A nanobody against ribosomal protein uL23, mutation by mutation

The starting design is a 122-residue nanobody that lays its CDR3 loop along a strand of its target, the large ribosomal subunit protein uL23 from Syntrophus aciditrophicus.

Target: MTELHQIVKRMLVTEKSTLEKDEKNKYYFEVDRRANKIEIRKAVERLLKVTVDDVHVINIKGKKKRTGRIIGKRRDWKKAVVTLAQGNTIDIYHGV

Starting design: QVQLVESGGGSAQPGGSLRLSCAVSGSISNIRLMGWFRQAPGKQRELVARINNRNGKTNYADSVKGRFTISRDNGWNTVYLQSNSLKPEDSAVYYCNVYDFDERTKSLDIYWGQGTQVTVSS

Backbone model:
Amino acid sequence: MTELHQIVKRMLVTEKSTLEKDEKNKYYFEVDRRANKIEIRKAVERLLKVTVDDVHVINIKGKKKRTGRIIGKRRDWKKAVVTLAQGNTIDIYHGV
Amino acid sequence: QVQLVESGGGSAQPGGSLRLSCAVSGSISNIRLMGWFRQAPGKQRELVARINNRNGKTNYADSVKGRFTISRDNGWNTVYLQSNSLKPEDSAVYYCNVYDFDERTKSLDIYWGQGTQVTVSS
Repeated sequence: MTELHQIVKRMLVTEKSTLEKDEKNKYYFEVDRRANKIEIRKAVERLLKVTVDDVHVINIKGKKKRTGRIIGKRRDWKKAVVTLAQGNTIDIYHGV
Repeated sequence: QVQLVESGGGSAQPGGSLRLSCAVSGSISNIRLMGWFRQAPGKQRELVARINNRNGKTNYADSVKGRFTISRDNGWNTVYLQSNSLKPEDSAVYYCNVYDFDERTKSLDIYWGQGTQVTVSS
């Protein structure tokens, strides 16, 4: 069902994700909420031309927001923590 | 919002050439990577060519090396794919792809164009 090129939405480049990348070769992505680990692995490997060792997924609850009597909520999203095989990097993260 | 508009597709004979263009507009901040993917019917979308805007490094699929050249204009708002020595196997929808760094969200956001058809007669 899910087209592989649409699974990976963005790569997170926070201070925490940068440290984990430098120390553990882990990269953080926002991914399609419907995607499973197998689909995420394939998408990252094809999109970025890397070999993936492991994928962990984390469901992130959106923050609640109140507007009068209506309680709104930012959309829930899925984070993927992708560990690359030794010798693999994502060069656009480091564009030196 | 960011918009990617491809052009330059069409029909070619084997051995012919086409020059694809992709114009990037809208709320762009810092484009880090620009490239082209392609998808033939019943196949997965595959990388064709990619250029890193920070250092100029390029990457090509093995199937197009020596035949295709990716380039960009000086302002980095337009990316080109010069496609020479075309083969029937090159027939596909070609998609422009960019990664834009958004400092507010601390993310490399991924954008895709709508695609342009390249058809090489057999």

Numbering runs sequentially along each chain, not by an antibody scheme. The binder's Lys106, Leu108 and Ile110 form backbone hydrogen bonds with target Val13, Met11 and Lys9. Its framework rests against target His5 and Leu47, while CDR1 and CDR2 reach the target's C-terminal stretch.

All structures and changes in binding here are computed, not measured. Each trial mutates the best design so far, called the reference.

Problem: Binder Arg50 hydrogen-bonds to the backbone of target Leu47, Phe101 touches target Val13, and Leu108 packs against target Met11, Val13 and Ile92. How should Arg50→Met, Phe101→Leu and Leu108→Arg compare with the reference?

Solution: Binding is likely to be greatly impaired, and no reliable pose emerges. A charge in Leu108's greasy site is a plausible cause, though this trial cannot separate the mutations.

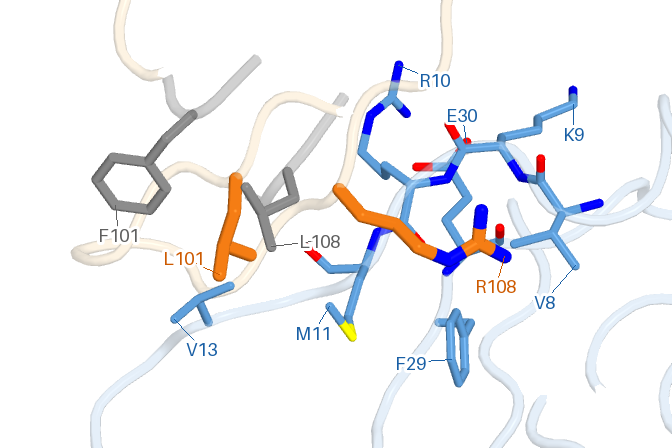
Leu108→Arg and Phe101→Leu overlaid on the reference pose near target Met11 and Val13, with old side chains gray, new ones orange and target residues blue. Only one of the repeated predictions is pictured each time, with dashes for its possible hydrogen bonds; the discussion ignores those that don't recur across predictions.

Problem: Binder Asp109 forms a salt bridge with target Arg10. What happens to binding with Asp109→Gln?

Solution: Predicted binding gets much weaker, leaving no dependable pose. Glutamine can hydrogen-bond but is neutral, which suggests that the charge pairing matters.

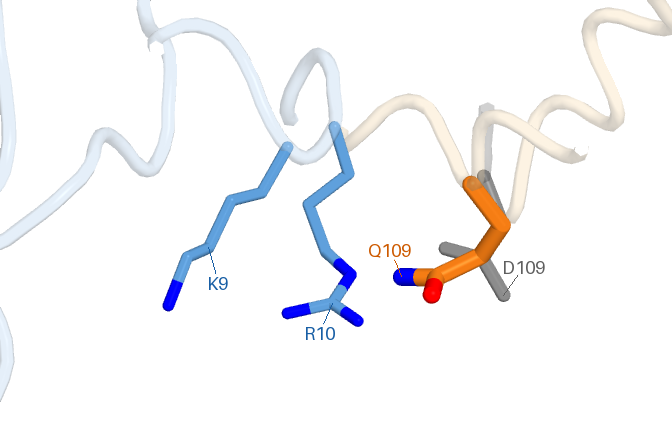
Asp109→Gln overlaid on the reference pose beside target Lys9 and Arg10.

Problem: Binder Arg54 hydrogen-bonds to the backbone of target Gly95, Asn55 has no lasting contact, and Ser107 touches target Arg10. Does a variant with Arg54→Pro, Asn55→Phe and Ser107→Arg retain less affinity?

Solution: Yes, it is predicted to retain far less, and cannot be placed with confidence. Arg107 may repel target Arg10, or proline may distort CDR2.

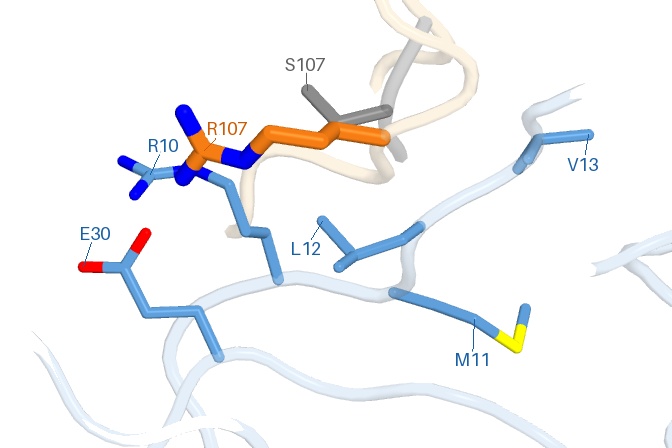
Ser107→Arg overlaid on the reference pose near target Arg10, Leu12 and Glu30.

Problem: Binder Arg50 bonds to target Leu47, Asn55 sits free, and Asp109 pairs with target Arg10. Do Arg50→Ile, Asn55→Val and Asp109→Glu send binding up, down or leave it flat?

Solution: Down, in the prediction. The pose shifts: Ile50 meets target His94 and Val96, and the binder gains packing on target Tyr93 while losing some on Leu48, Lys49 and Ile92. Glu109 touches target Arg10 without a salt bridge, so the right charge alone may not be enough.

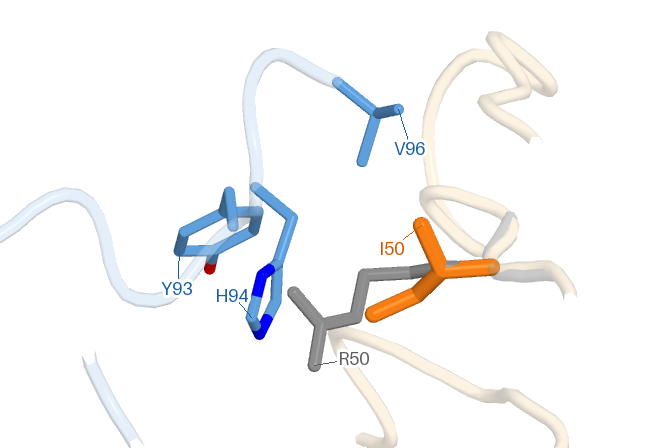
Arg50→Ile near target Tyr93, His94 and Val96, with the old binder overlaid on the new pose.

Problem: Binder Arg50 reaches the backbone of target Leu47. Would Arg50→Ser alone make binding stronger?

Solution: Yes, it is expected to get stronger, and this variant becomes the reference. Ser50 makes no lasting contact, but binder Arg32 gains hydrogen bonds to the backbone of target Ile92 and Tyr93. Removing a long side chain may let CDR1 settle differently.

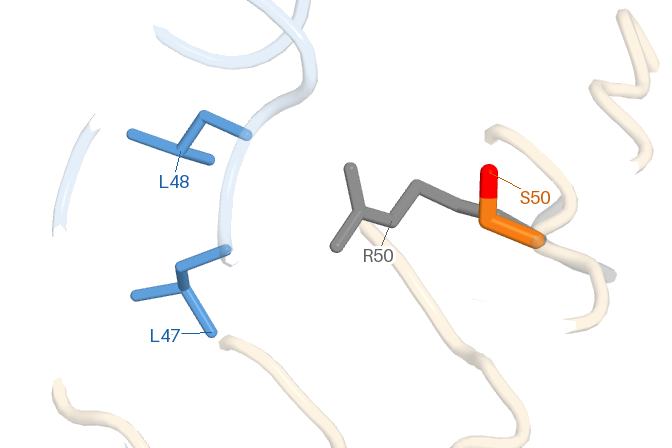
Arg50→Ser beside target Leu47 and Leu48.

Problem: Binder Arg32 now holds the backbone of target Ile92 and Tyr93, Lys57 has no stable contact, and Leu108 sits among target Met11, Val13 and Ile92. How do Arg32→Phe, Lys57→Ser and Leu108→Phe affect recognition?

Solution: Modelled recognition suffers badly, with no convincing pose. Phenylalanine cannot make Arg32's side-chain hydrogen bonds, but the blame cannot be pinned on one mutation.

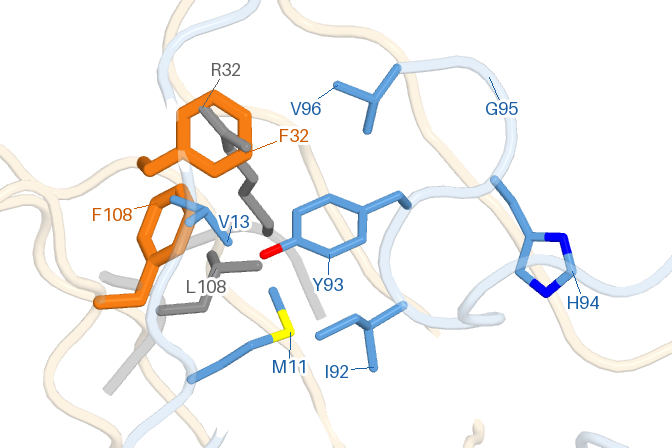
Leu108→Phe and Arg32→Phe near target Met11, Val13, Ile92 and Tyr93.

Problem: Binder Leu33 and Leu108 both touch target Ile92, and Asp109 pairs with target Arg10. What is the expected outcome of Leu33→Ile, Leu108→Phe and Asp109→Lys?

Solution: Binding is likely far below the reference, and the pose is unresolved. Lys109 would put a positive charge beside target Arg10, a suspect consistent with the glutamine result.

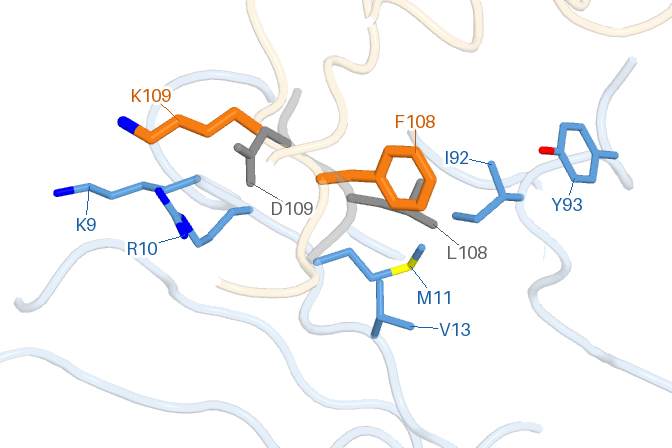
Leu108→Phe and Asp109→Lys near target Arg10, Met11 and Ile92.

Problem: Binder Ser107 touches target Arg10 and Leu12, Leu108 packs on target Met11, Val13 and Ile92, and Asp109 makes the salt bridge. What happens with Ser107→Lys, Leu108→Met and Asp109→Tyr?

Solution: Computed binding gets much weaker, again without a trustworthy pose. Removing the acid while adding a nearby lysine probably suits target Arg10 poorly.

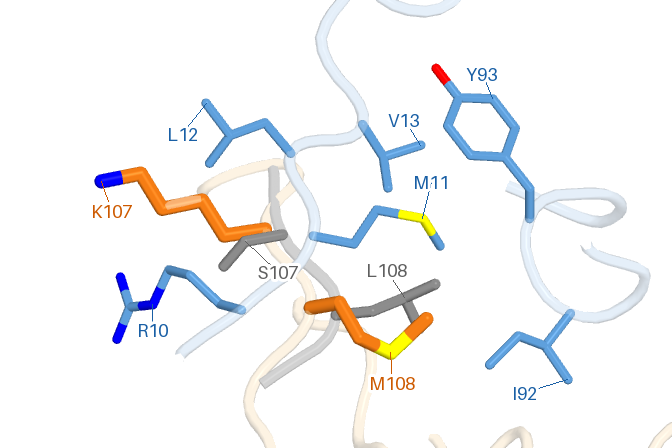
Leu108→Met and Ser107→Lys overlaid on the reference pose near target Arg10, Met11 and Leu12.

Problem: Binder Thr58, in CDR2, has no steady hold on the target. Does the Thr58→Leu variant retain less affinity?

Solution: Yes, it is predicted to retain less. Leu58 makes no steady contact either, yet the binder loses its Arg32 bond to target Tyr93 and packing on target Thr14 and Val8. The effect seems indirect, and the contacts do not reveal how it arises.

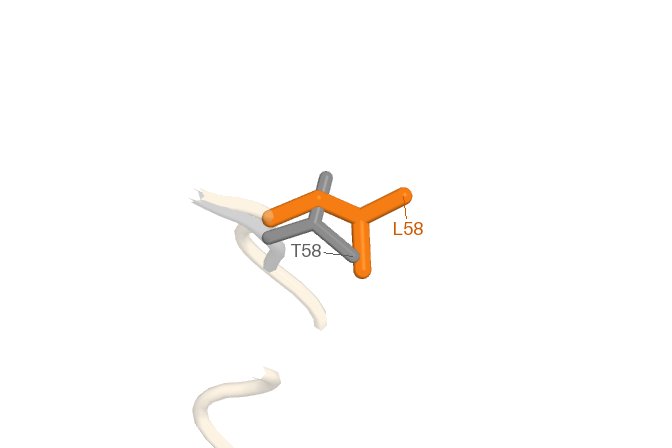
Thr58→Leu, with no target residue close enough to draw.

Problem: Binder Arg54 bonds to target Gly95, Tyr99 packs on target Leu47, Leu48 and Ile92, and Lys106 pairs with target Val13 and touches Thr14. Up, down or flat for Arg54→Tyr, Tyr99→Trp and Lys106→Arg?

Solution: Up, by prediction, and all three carry forward in the new reference. Tyr54 hydrogen-bonds to target His94 and packs against it and Gly95. Trp99 covers target Leu48 and Ile92, and Arg106 adds a hydrogen bond to the backbone of target Val13. Binder Arg32 switches to the backbone of target His94. The broad indole plausibly suits its hydrophobic patch, but the credit belongs to the set.

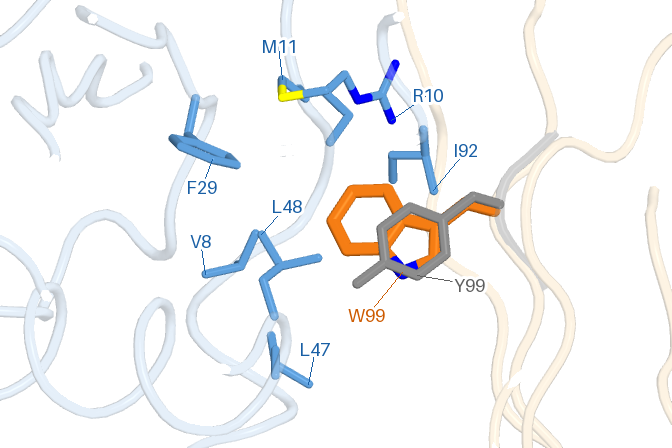
Tyr99→Trp among target Met11, Leu47, Leu48 and Ile92.

Problem: Binder Arg32 bonds to target His94 and touches Val96. Would Arg32→Trp strengthen binding?

Solution: No, predicted binding stays about the same, so the reference stands. Trp32 packs on target Val13, Ile92, Tyr93 and His94, and bonds to His94 through its own backbone. The added packing may only offset what arginine provided.

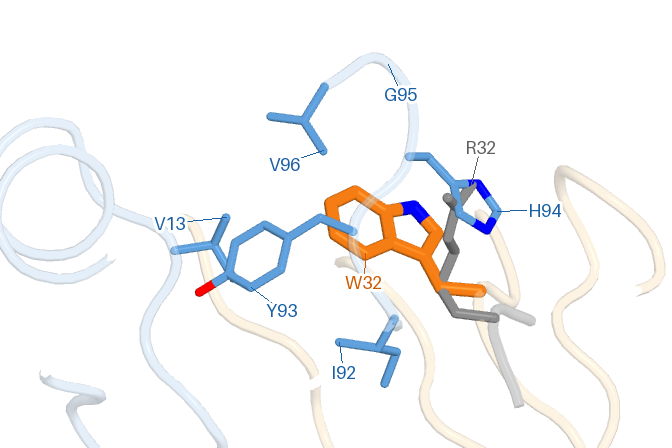
Arg32→Trp near target Val13, Ile92, Tyr93 and His94.

Problem: Binder Arg32 and Tyr54 both bond to target His94, while Asn53 has no lasting contact. What do Arg32→Gln, Asn53→Arg and Tyr54→Arg do to recognition?

Solution: Modelled recognition looks essentially the same, and the reference stays. Gln32 only grazes target Ile92 and Tyr93, Arg53 stays free, and Arg54 packs on target His94. Binder Asn52 gains a bond to the backbone of target Asp91, which may compensate along this apparently forgiving edge.

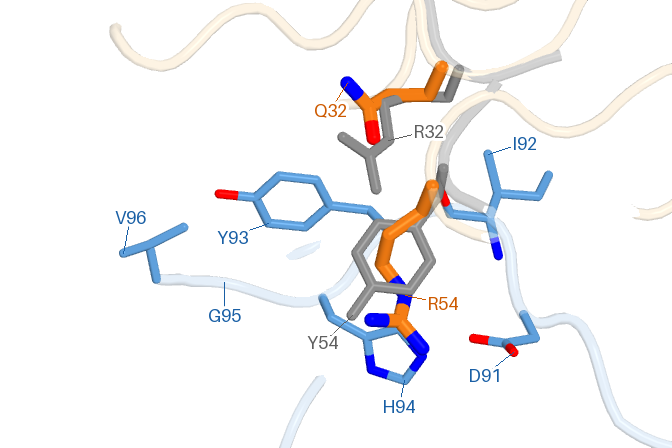
Tyr54→Arg and Arg32→Gln near target Ile92, Tyr93 and His94.

Problem: Binder Leu108 nestles among target Met11, Val13 and Ile92. How should Leu108→Phe alone compare with the reference?

Solution: Binding is likely comparable, and leucine stays. Phe108 keeps the packing and the backbone bond to target Met11, and also reaches target Val96. The site appears to accept a larger hydrophobe, so the earlier losses involving Phe108 may owe more to its companion mutations, although the reference has since changed.

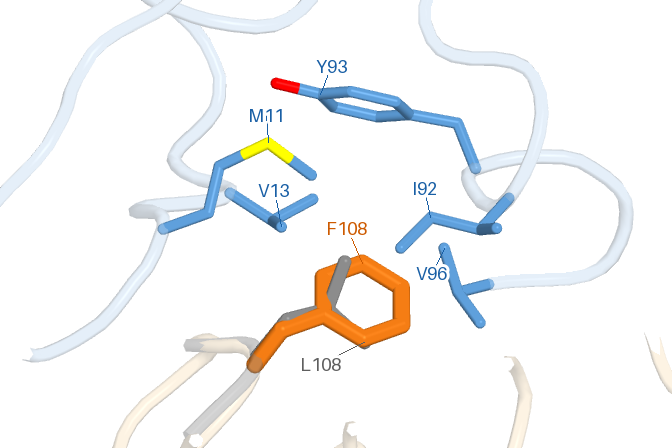
Leu108→Phe among target Met11, Val13, Ile92 and Val96.

Problem: Binder Ser50 makes no lasting contact. What happens if Ser50→Arg restores the original residue?

Solution: Nothing really; predicted binding is roughly unchanged, and serine stays. Arg50 regains its bond to the backbone of target Leu47, which seems dispensable. Serine's earlier advantage apparently depends on the surrounding residues.

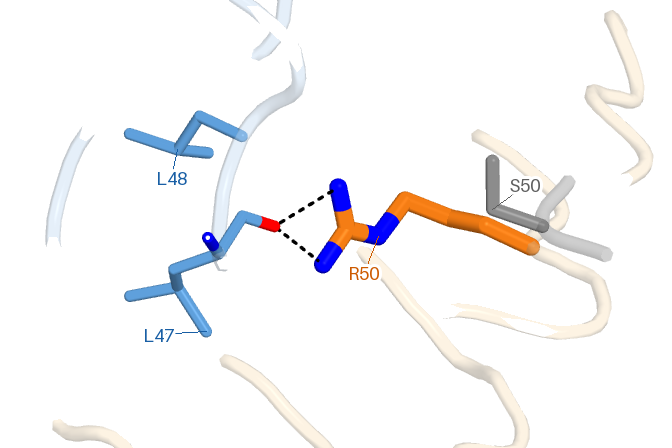
Ser50→Arg beside target Leu47 and Leu48.

Problem: Binder Lys57 brushes target Asp91, Phe101 packs on target Val13 and Val96, and Leu108 fills its hydrophobic site. Does a variant with Lys57→Asp, Phe101→Leu and Leu108→Tyr retain less affinity?

Solution: Yes, it is expected to retain less. Asp57 sits near the like charge of target Asp91, and Leu101 hardly reaches the valines. Tyr108 keeps its packing and adds a bond to the backbone of target Ile92, so repulsion and thinner packing at the other positions are the likelier causes.

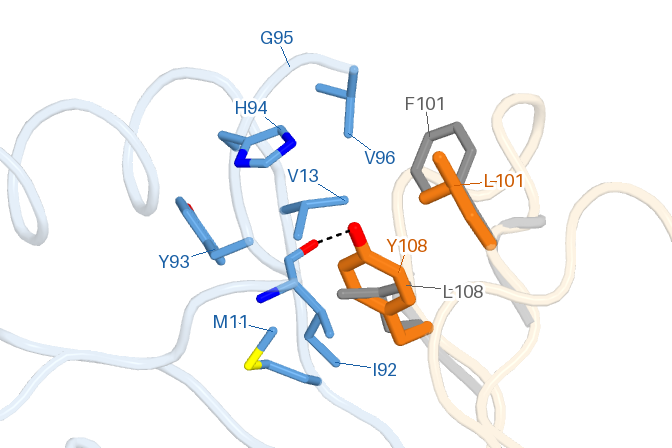
Leu108→Tyr and Phe101→Leu near target Met11, Val13, Ile92 and Val96.

Problem: Binder Met34, in CDR1, has no stable target contact. Up, down or flat for Met34→Leu?

Solution: Flat, as computed, so methionine stays. Leu34 makes no stable contact either, as might be expected of a conservative swap, though binder Asn52 gains a bond to the backbone of target Asp91.

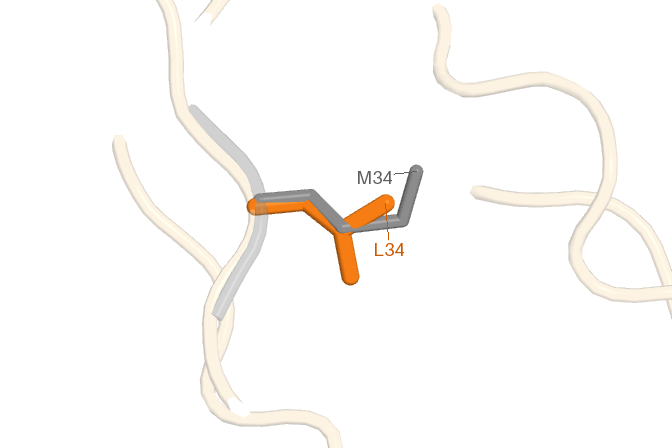
Met34→Leu, with no target residue close enough to draw.

The best design overall carries Arg50→Ser, Arg54→Tyr, Tyr99→Trp and Lys106→Arg. It is predicted to bind far better than the start, with a confidently modelled interface.

Final design: QVQLVESGGGSAQPGGSLRLSCAVSGSISNIRLMGWFRQAPGKQRELVASINNYNGKTNYADSVKGRFTISRDNGWNTVYLQSNSLKPEDSAVYYCNVWDFDERTRSLDIYWGQGTQVTVSS

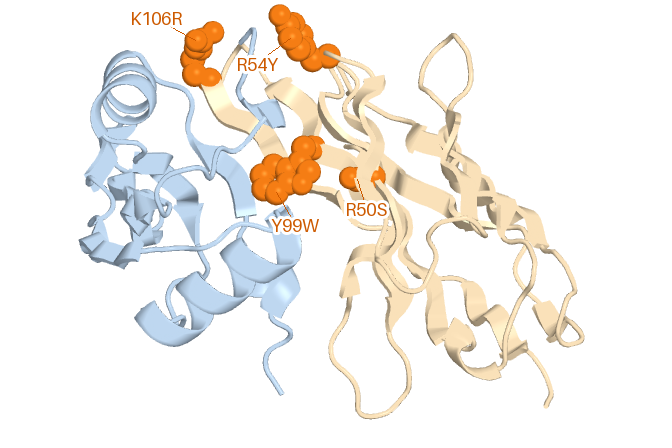
The final complex, with the target pale blue, the binder pale orange and side chains that differ from the start as orange spheres.

The predictions favor a CDR3 whose positions 106, 108 and 110 pair with the backbone of target Val13, Met11 and Lys9, with aspartate at 109 facing target Arg10. They favor hydrophobic cover for target Met11, Val13, Leu48 and Ile92: leucine or phenylalanine at 108, and aromatics at 99 and 101. Framework Phe37, Arg45 and Trp112 hold target Leu47 and His5 between them. Binder positions 32 and 54 tolerate varied chemistry, and serine at 50 does at least as well as arginine.

The predictions argue against replacing binder Asp109 or putting leucine at 58. On weaker evidence, from combined mutations, they also discourage a positive charge at 107 or 108, a smaller side chain at 101, and an acid at 57 beside target Asp91.